A nanobody against a bacterial DUF3303 protein

The target was a bacterial protein containing DUF3303, a domain of unknown function, and the sequence used may represent only that domain.

Target sequence: MWYISVFDAKESASRSDLNRERAEWVRKNMDKTLKARCRTVKRYEVLGSSPQKIFLVIETDDPAALNLLSVHFGDIWNSVTHPVVDREIAAALEEDHSVIGG

Its site was a largely helical stretch, rich in charged side chains, that ran from Val26 to Arg39 and ended in a strand, with a loop residue, Asp61, nearby. The binder was a nanobody of 122 residues, numbered here sequentially rather than by an antibody scheme.

Starting nanobody: EVQLQASGGGLVQAGGSLRLSCAASGSGFEVLIMAWYRQSPGKERELVAKSADDYTLYADSVKGRFTISNDAAKNTVDLQMNSLKPEDTAVYYCNAWVEDLDSDYLDKYDVWGQGTQVTVSS

Computed backbone of the complex, before any changes:
């Protein structure tokens, strides 16, 4: 299943704090752990944003793995994770009509 | 530099078994994750199985039939494929996600082996 996680750095977070948490994530091999538990992990950083903003696009059958991110970064990042589906609008309309009876 | 060498493909009857092996060789790297992917004609390459430390992950279509195992000391990964079906026919690719130990920033990147053909006859 696919997920989009949106991370917004808190206004109170200093650049030092952000760098330290990212360095710790790498030092603990948490990127390896996340990549091992997920089929796909892609990270997009919004250019020129202050505070920083990051999108993660994740495919996984183990959505509990997403808690690694919120637990590690939660002190200085706000995050929301959205389960997502890729549907063409015509196919979505047909499927939704079949569920709700029209 | 790191290179992946895969072996063990071939032709087998439905219901049969094959074992694929892959070894990473070279210097200046550390293997973090090893995986098997496969590609059928006209389809995109898909993940079959992934192994790292305590974690294994399988595609739903192979779960219960295929077993991935690694040997970190030898930098090898094997795929035991049992109860093979015609739909398992594909080119199988070994993949490793590695850390470059010679880089100042310890860069991480994917390495791909050459594919090995697995053909399952009905």
């Amino acid at each position: 299943m696919w997920y989009i996680s949106v991370f917004d750095a808190k206004e109170s977070a200093s650049r030092s704090d952000l760098n330290r948490e990212r360095a710790e994530w790498v030092r603990k091999n948490m990127d390896k752990t996340l990549k091992a538990r997920c089929r796909t992990v892609k990270r997009y950083e919004v250019l020129g944003s202050s505070p920083q903003k990051i999108f993660l696009v994740i495919e996984t059958d183990d959505p509990a793995a997403l808690n690694l991110l919120s637990v590690h970064f939660g002190d200085i990042w706000n995050s929301v994770t959205h389960p997502v589906v890729d549907r063409e609008i015509a196919a979505a309309l047909e499927e939704d009509h079949s569920v709700i009876g029209g | 530099e790191v290179q992946l060498q895969a072996s063990g493909g071939g032709l087998v009857q439905a219901g049969g078994s094959l074992r694929l092996s892959c070894a990473a060789s070279g210097s200046g790297f550390e293997v973090l994750i090893m995986a098997w992917y496969r590609q059928s004609p006209g389809k995109e390459r898909e993940l079959v199985a992934k192994s790292a430390d305590d974690y294994t992950l399988y595609a739903d279509s192979v779960k219960g039939r295929f077993t991935i195992s690694n040997d970190a000391a030898k930098n090898t990964v094997d795929l035991q494929m049992n109860s093979l079906k015609p739909e398992d026919t594909a080119v199988y690719y070994c993949n490793a996600w590695v850390e470059d130990l010679d880089s100042d920033y310890l860069d991480k990147y994917d390495v791909w082996g050459q594919g090995t053909q697995v053909t399952v006859s009905s």

Every structure and binding outcome described here came from computation, not measurement. A script chose the edits, and each variant was compared with the parent, meaning the best design up to that point. All edits were made in the binder.

Variant 1. Trp97Asp replaced a CDR3 tryptophan that lay against the target's Asp31, Lys32 and Lys35. The predicted call was much worse, and no reliable pose emerged. A broad indole ring can cover the hydrocarbon stems of lysines. Aspartate probably gave up that cover while bringing a negative charge close to the target's Asp31.

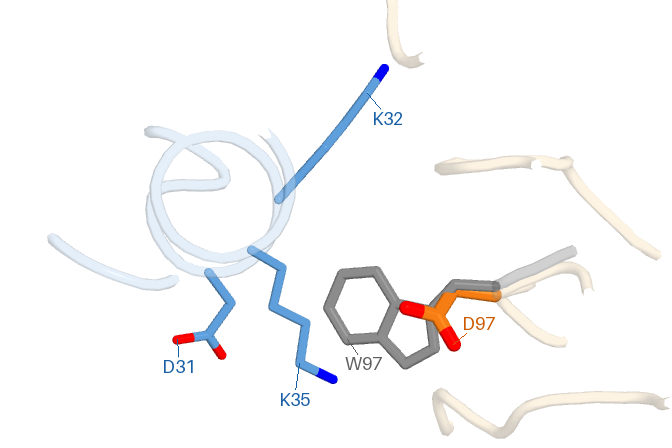
Trp97Asp beside the target's Asp31, Lys32 and Lys35, with the old side chain in gray, the new one in orange and target residues in blue. The close-ups each come from a single predicted structure, whose polar contacts are dashed; a bond that most other predictions lack is treated as absent in the text.

Variant 2. Lys50Gln altered a CDR2 lysine that hydrogen-bonded to the target's backbone at Lys35 and Cys38 and rested on its Ala36. The edit was expected to lower affinity, and the binder could not be placed with confidence. Carbonyl oxygens at the end of a helix welcome a positive charge, which the shorter, neutral glutamine could not supply. That may explain the loss.

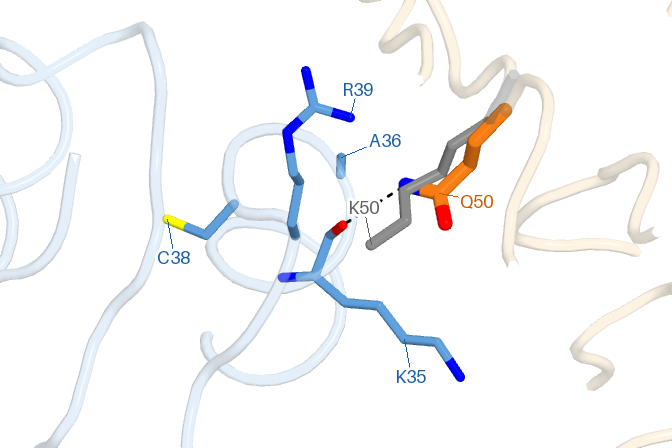
Lys50Gln with the target's Lys35, Ala36, Cys38 and Arg39.

Variant 3. Leu32Thr changed a CDR1 leucine that leaned on the target's Lys32. When it was introduced into the parent, predicted binding was weakened. Threonine kept the contact. Elsewhere, the binder's Ile33 reached the same lysine and its Asp110 formed a salt bridge with the target's Lys35, while its Leu57 left the target's Cys38. A small polar side chain may have covered the lysine stem less well, and the added contacts evidently did not compensate.

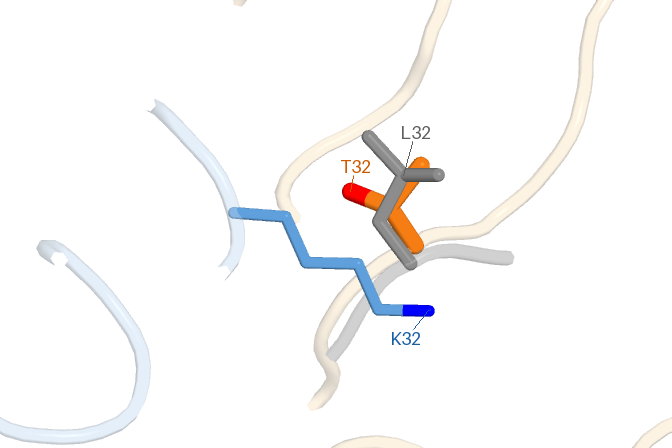
Leu32Thr with the target's Lys32.

Variant 4. Ala52Arg enlarged a CDR2 residue that only grazed the target's Lys32 and Ala36. Placed in the parent, it shifted predicted binding sharply for the worse, leaving no dependable pose. The light contact had not necessarily meant spare room: arginine probably crowded the helix and set one positive charge against another.

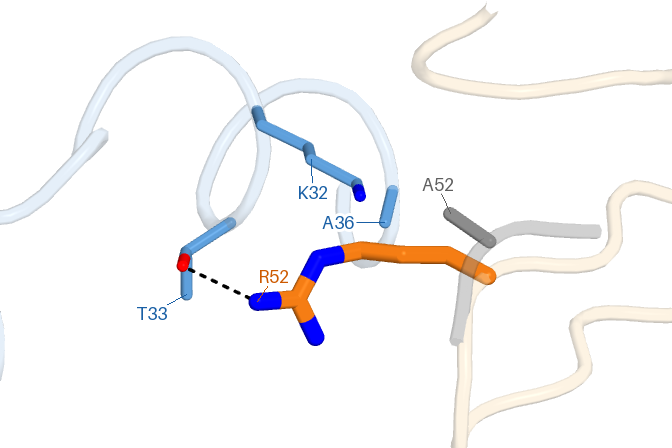
Ala52Arg with the target's Lys32, Thr33 and Ala36.

Variant 5. Tyr58Leu in CDR2 came with Asp110Tyr in CDR3. Tyr58 made a backbone hydrogen bond to the target's Arg39, and Asp110 just brushed its Lys35. Set against the parent, this variant was a weaker binder in the prediction. Leu58 kept the backbone bond, which needs no particular side chain, and Tyr110 hydrogen-bonded to Lys35. The contacts did not explain the decline, and neither edit could be singled out.

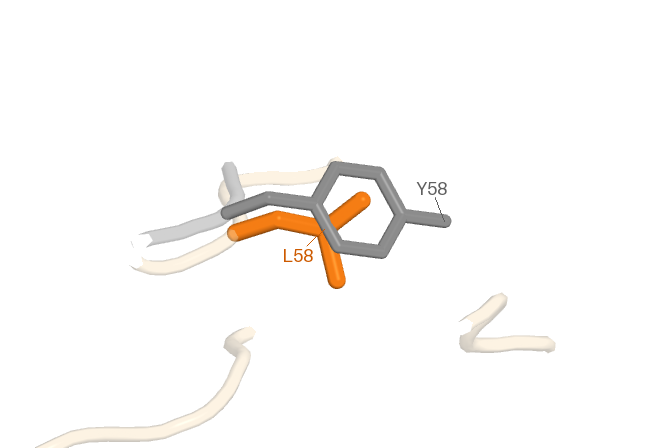
Tyr58Leu, with no target residue near enough to be drawn.

Variant 6. Ile33Val, Leu57Ile and Lys108Arg made a conservative change in each CDR. Ile33 lay on the target's Lys35 and Ala36, Leu57 spanned its Arg37, Cys38 and Arg39, and Lys108 formed a salt bridge with its Asp31. The predicted call was better, and this variant became the parent. Val33 only skimmed the target's Lys32, while Ile57 kept the leucine's partners. Arg108 retained the salt bridge, packed against the target's Val26 and Asp31, and hydrogen-bonded to its Asn29. The binder's Lys50 also reached the backbone of Arg39, its Leu106 met Val26, and its Asp110 paired with Lys35. Arginine's flat guanidinium group can serve several partners at once, making it a plausible contributor, though the edits were not tested separately.

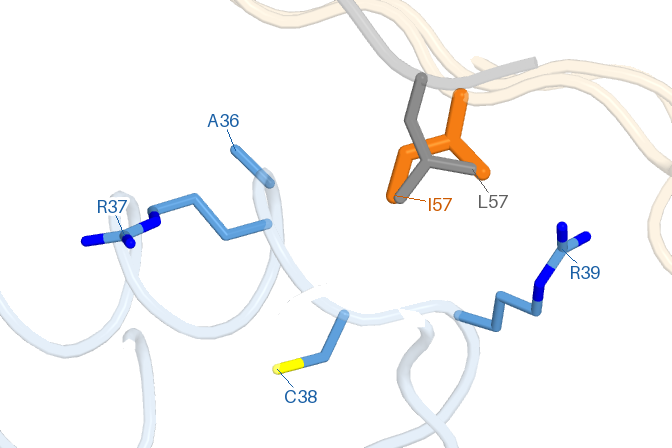
Leu57Ile with the target's Ala36, Arg37, Cys38 and Arg39.

Variant 7. Ala59Asp changed a CDR2 residue at the fringe of the target's Arg39, and Asp110Pro replaced the salt-bridge partner of its Lys35. Together they were expected to leave affinity about intact, so the parent was kept. Asp59 formed a salt bridge with Arg39, whereas Pro110 made no lasting contact. One ion pair may have offset the other, or both may have been worth little, as is common where water competes for the charges.

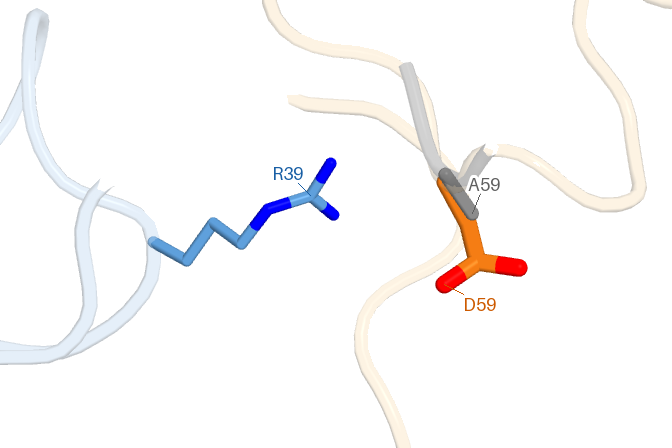
Ala59Asp with the target's Arg39.

Variant 8. Tyr58Leu was combined with Leu106Phe and Arg108Gln in CDR3. Tyr58 held the backbone bond to the target's Arg39, Leu106 touched its Val26, and Arg108 engaged its Val26, Asn29 and Asp31. With these edits in the parent, predicted binding was greatly weakened, and no trustworthy pose was found. Glutamine could not form the salt bridge to Asp31, a likely cost, but the other edits may have shared the blame.

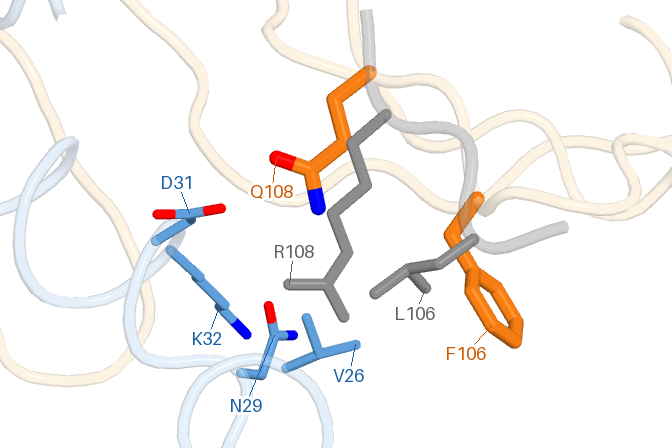
Arg108Gln and Leu106Phe with the target's Val26, Asn29, Asp31 and Lys32.

Variant 9. Leu106Gly removed the CDR3 side chain that rested on the target's Val26. Placed in the parent, it left predicted binding about where it was, and it was not carried forward. Gly106 had no persistent contact, while the binder's Val33 settled against the target's Lys35. The leucine's hydrophobic contact therefore seemed peripheral, or at least easily compensated.

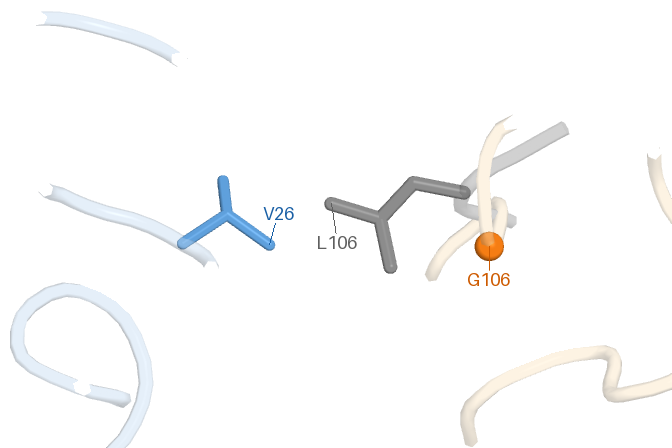
Leu106Gly with the target's Val26.

Variant 10. Leu32Ile, Lys50Arg and Ala52Gly came together. Leu32 lay on the target's Lys32, Lys50 bonded to its backbone at Lys35, Cys38 and Arg39, and Ala52 now sat against its Ala36. Compared with the parent, the variant was predicted to be a far weaker binder, and its position on the target was uncertain. Arginine kept the charge at position 50 but may have fitted poorly among backbone groups that suited a compact ammonium tip. Altered packing at positions 32 and 52 could also have been responsible.

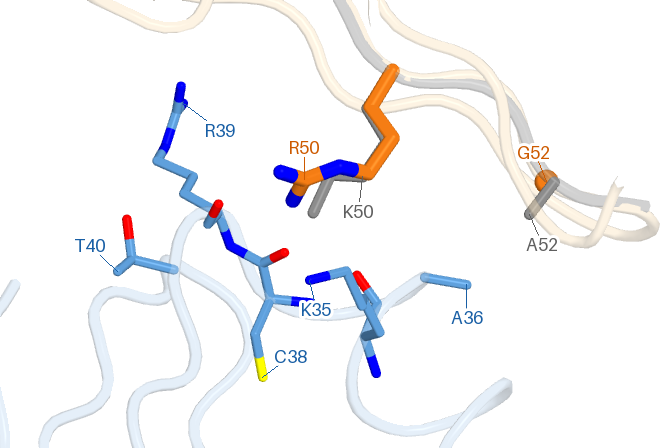
Lys50Arg and Ala52Gly, laid onto the parent's pose, with the target's Lys35, Ala36, Cys38, Arg39 and Thr40.

Variant 11. Arg108Ser, made alone, shortened the CDR3 residue that engaged the target's Val26, Asn29 and Asp31. The predicted call was much worse, with no reliable pose. Serine had neither the reach nor the charge to take over those interactions. This isolated edit marked position 108 as a likely anchor.

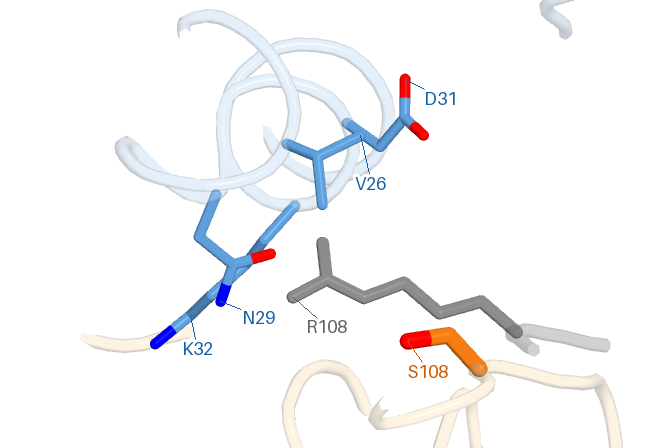
Arg108Ser with the target's Val26, Asn29, Asp31 and Lys32.

Variant 12. Tyr58Glu, Leu106Tyr and Arg108Asn revisited the binder residues facing the target's Arg39, its Val26, and its patch around Asn29 and Asp31, respectively. The combination was expected to lower affinity severely, and no convincing complex was modelled. Like glutamine and serine, asparagine was polar but uncharged and shorter than arginine. Losing the arginine could have been enough, so little was learned about the other positions.

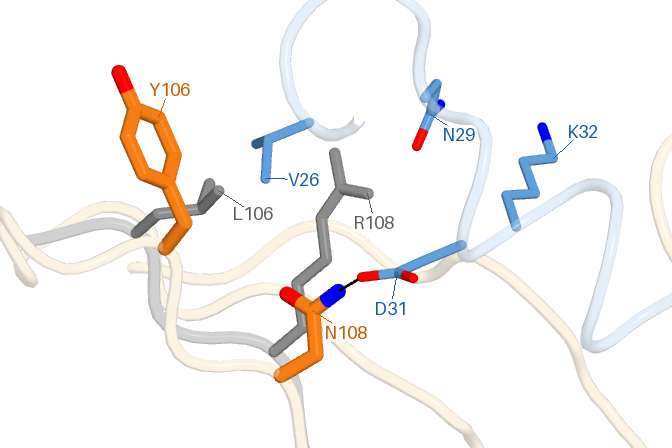
Arg108Asn and Leu106Tyr with the target's Val26, Asn29, Asp31 and Lys32.

Variant 13. Glu99Gly removed a CDR3 side chain that had no steady contact with the target. When it was introduced, predicted binding improved, and the variant became the parent. Gly99 made no steady contact either. The binder's Val33 gained packing on the target's Lys35, while its Asp110 lost the salt bridge to that lysine. These shifts did not clearly explain the gain, although glycine may have let the loop adopt a more suitable shape.

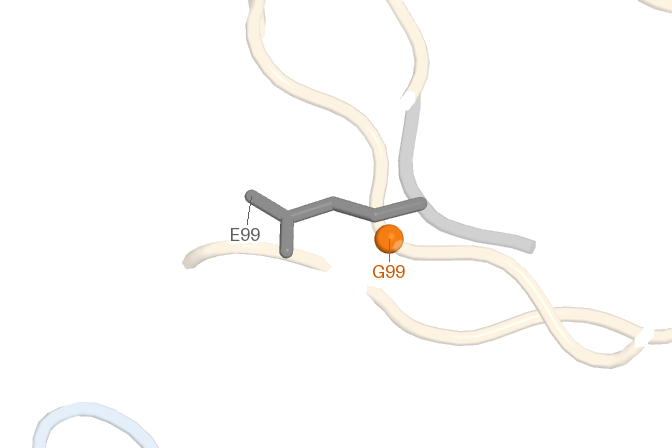
Glu99Gly, with no target residue within drawing range.

Variant 14. Lys50Ile and Tyr55Phe each removed a polar group from CDR2. Lys50 bonded to the target's backbone at Lys35, Cys38 and Arg39 and touched its Ala36, while Tyr55 covered its Ala36 and Arg37. Placed in the parent, the pair shifted predicted binding strongly for the worse, and no credible pose remained. Isoleucine's side chain cannot donate hydrogen bonds, so the result fitted the earlier losses involving position 50. The contribution of the tyrosine hydroxyl remained unknown.

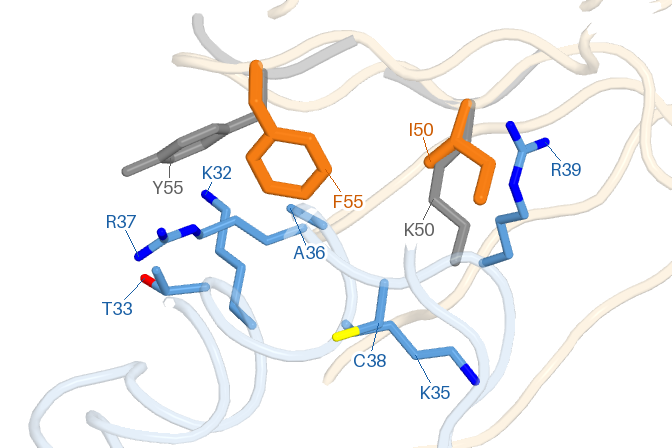
Lys50Ile and Tyr55Phe, superposed on the parent's pose, with the target's Lys32, Thr33 and Lys35 through Arg39.

Variant 15. Met34Trp in CDR1 and Asp107Arg in CDR3 changed residues that made no lasting contact with the target. Set against the parent, the variant was a stronger binder in the prediction, and both edits were carried forward. Neither new side chain held a contact, so the interface offered no direct explanation. An indirect effect on loop shape was possible, since each adjoined a contacting residue, but neither edit could be credited alone.

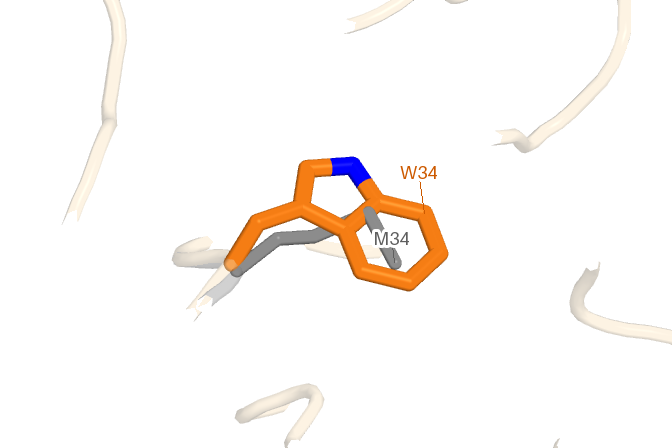
Met34Trp, with no target residue close enough to show.

Variant 16. Val33Leu enlarged the CDR1 residue on the target's Lys35, and Ile57Leu restored the original CDR2 residue where isoleucine spanned its Arg37, Cys38 and Arg39. The predicted call was worse, and the parent stood. Leu33 touched both Lys35 and Ala36, but Leu57 kept only Arg39, and the binder's Lys50 lost its packing on Ala36. The beta-branched pair may have seated CDR2 more closely, though their separate roles were unresolved.

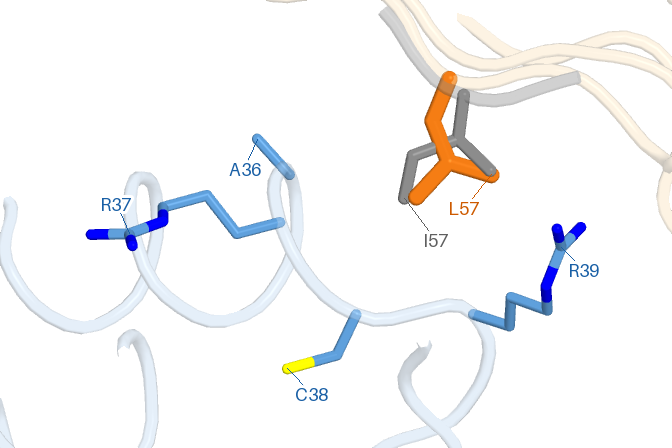
Ile57Leu with the target's Ala36, Arg37, Cys38 and Arg39.

The best design overall was variant 15, which carried Ile33Val, Met34Trp, Leu57Ile, Glu99Gly, Asp107Arg and Lys108Arg. Its interface was modelled with confidence, and it was predicted to bind far better than the starting nanobody.

Final nanobody: EVQLQASGGGLVQAGGSLRLSCAASGSGFEVLVWAWYRQSPGKERELVAKSADDYTIYADSVKGRFTISNDAAKNTVDLQMNSLKPEDTAVYYCNAWVGDLDSDYLRRYDVWGQGTQVTVSS

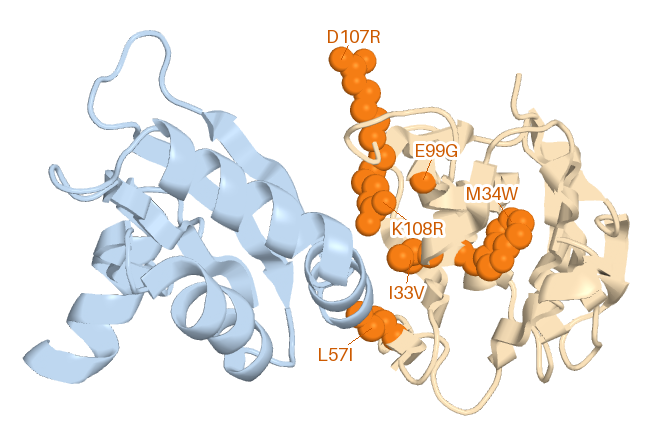
The whole final complex, with the target in pale blue, the binder in pale orange and the side chains that differ from the start as orange spheres.

For this target, the predictions favored three anchors in the binder. Lysine at position 50 addressed the target's backbone at Lys35, Cys38 and Arg39. Tryptophan at 97 covered its Asp31, Lys32 and Lys35. Arginine at 108 paired with its Asp31 and, in the final model, hydrogen-bonded to its Asn29 and the backbone of Val26.

Around these, the predictions favored leucine at binder position 32, a small residue at 52 and, as a pair, valine at 33 and isoleucine at 57. The binder's Tyr55 covered the target's Ala36 and Arg37, its Asp53 paired with Lys32, and its Leu47, Tyr58 and Asp60 met Arg39, though none of these was tested alone. The side chain at 106 and the salt bridge from 110 appeared dispensable. Away from the contact surface, glycine was favored at 99, as was tryptophan at 34 together with arginine at 107.

The changes to avoid, by the same predictions, were replacing Lys50, putting an acid at 97, shrinking Leu32 to a polar residue, adding positively charged bulk at 52, and placing a shorter, neutral side chain at 108. An extra salt bridge or hydrogen bond at the rim did not by itself signal stronger predicted binding.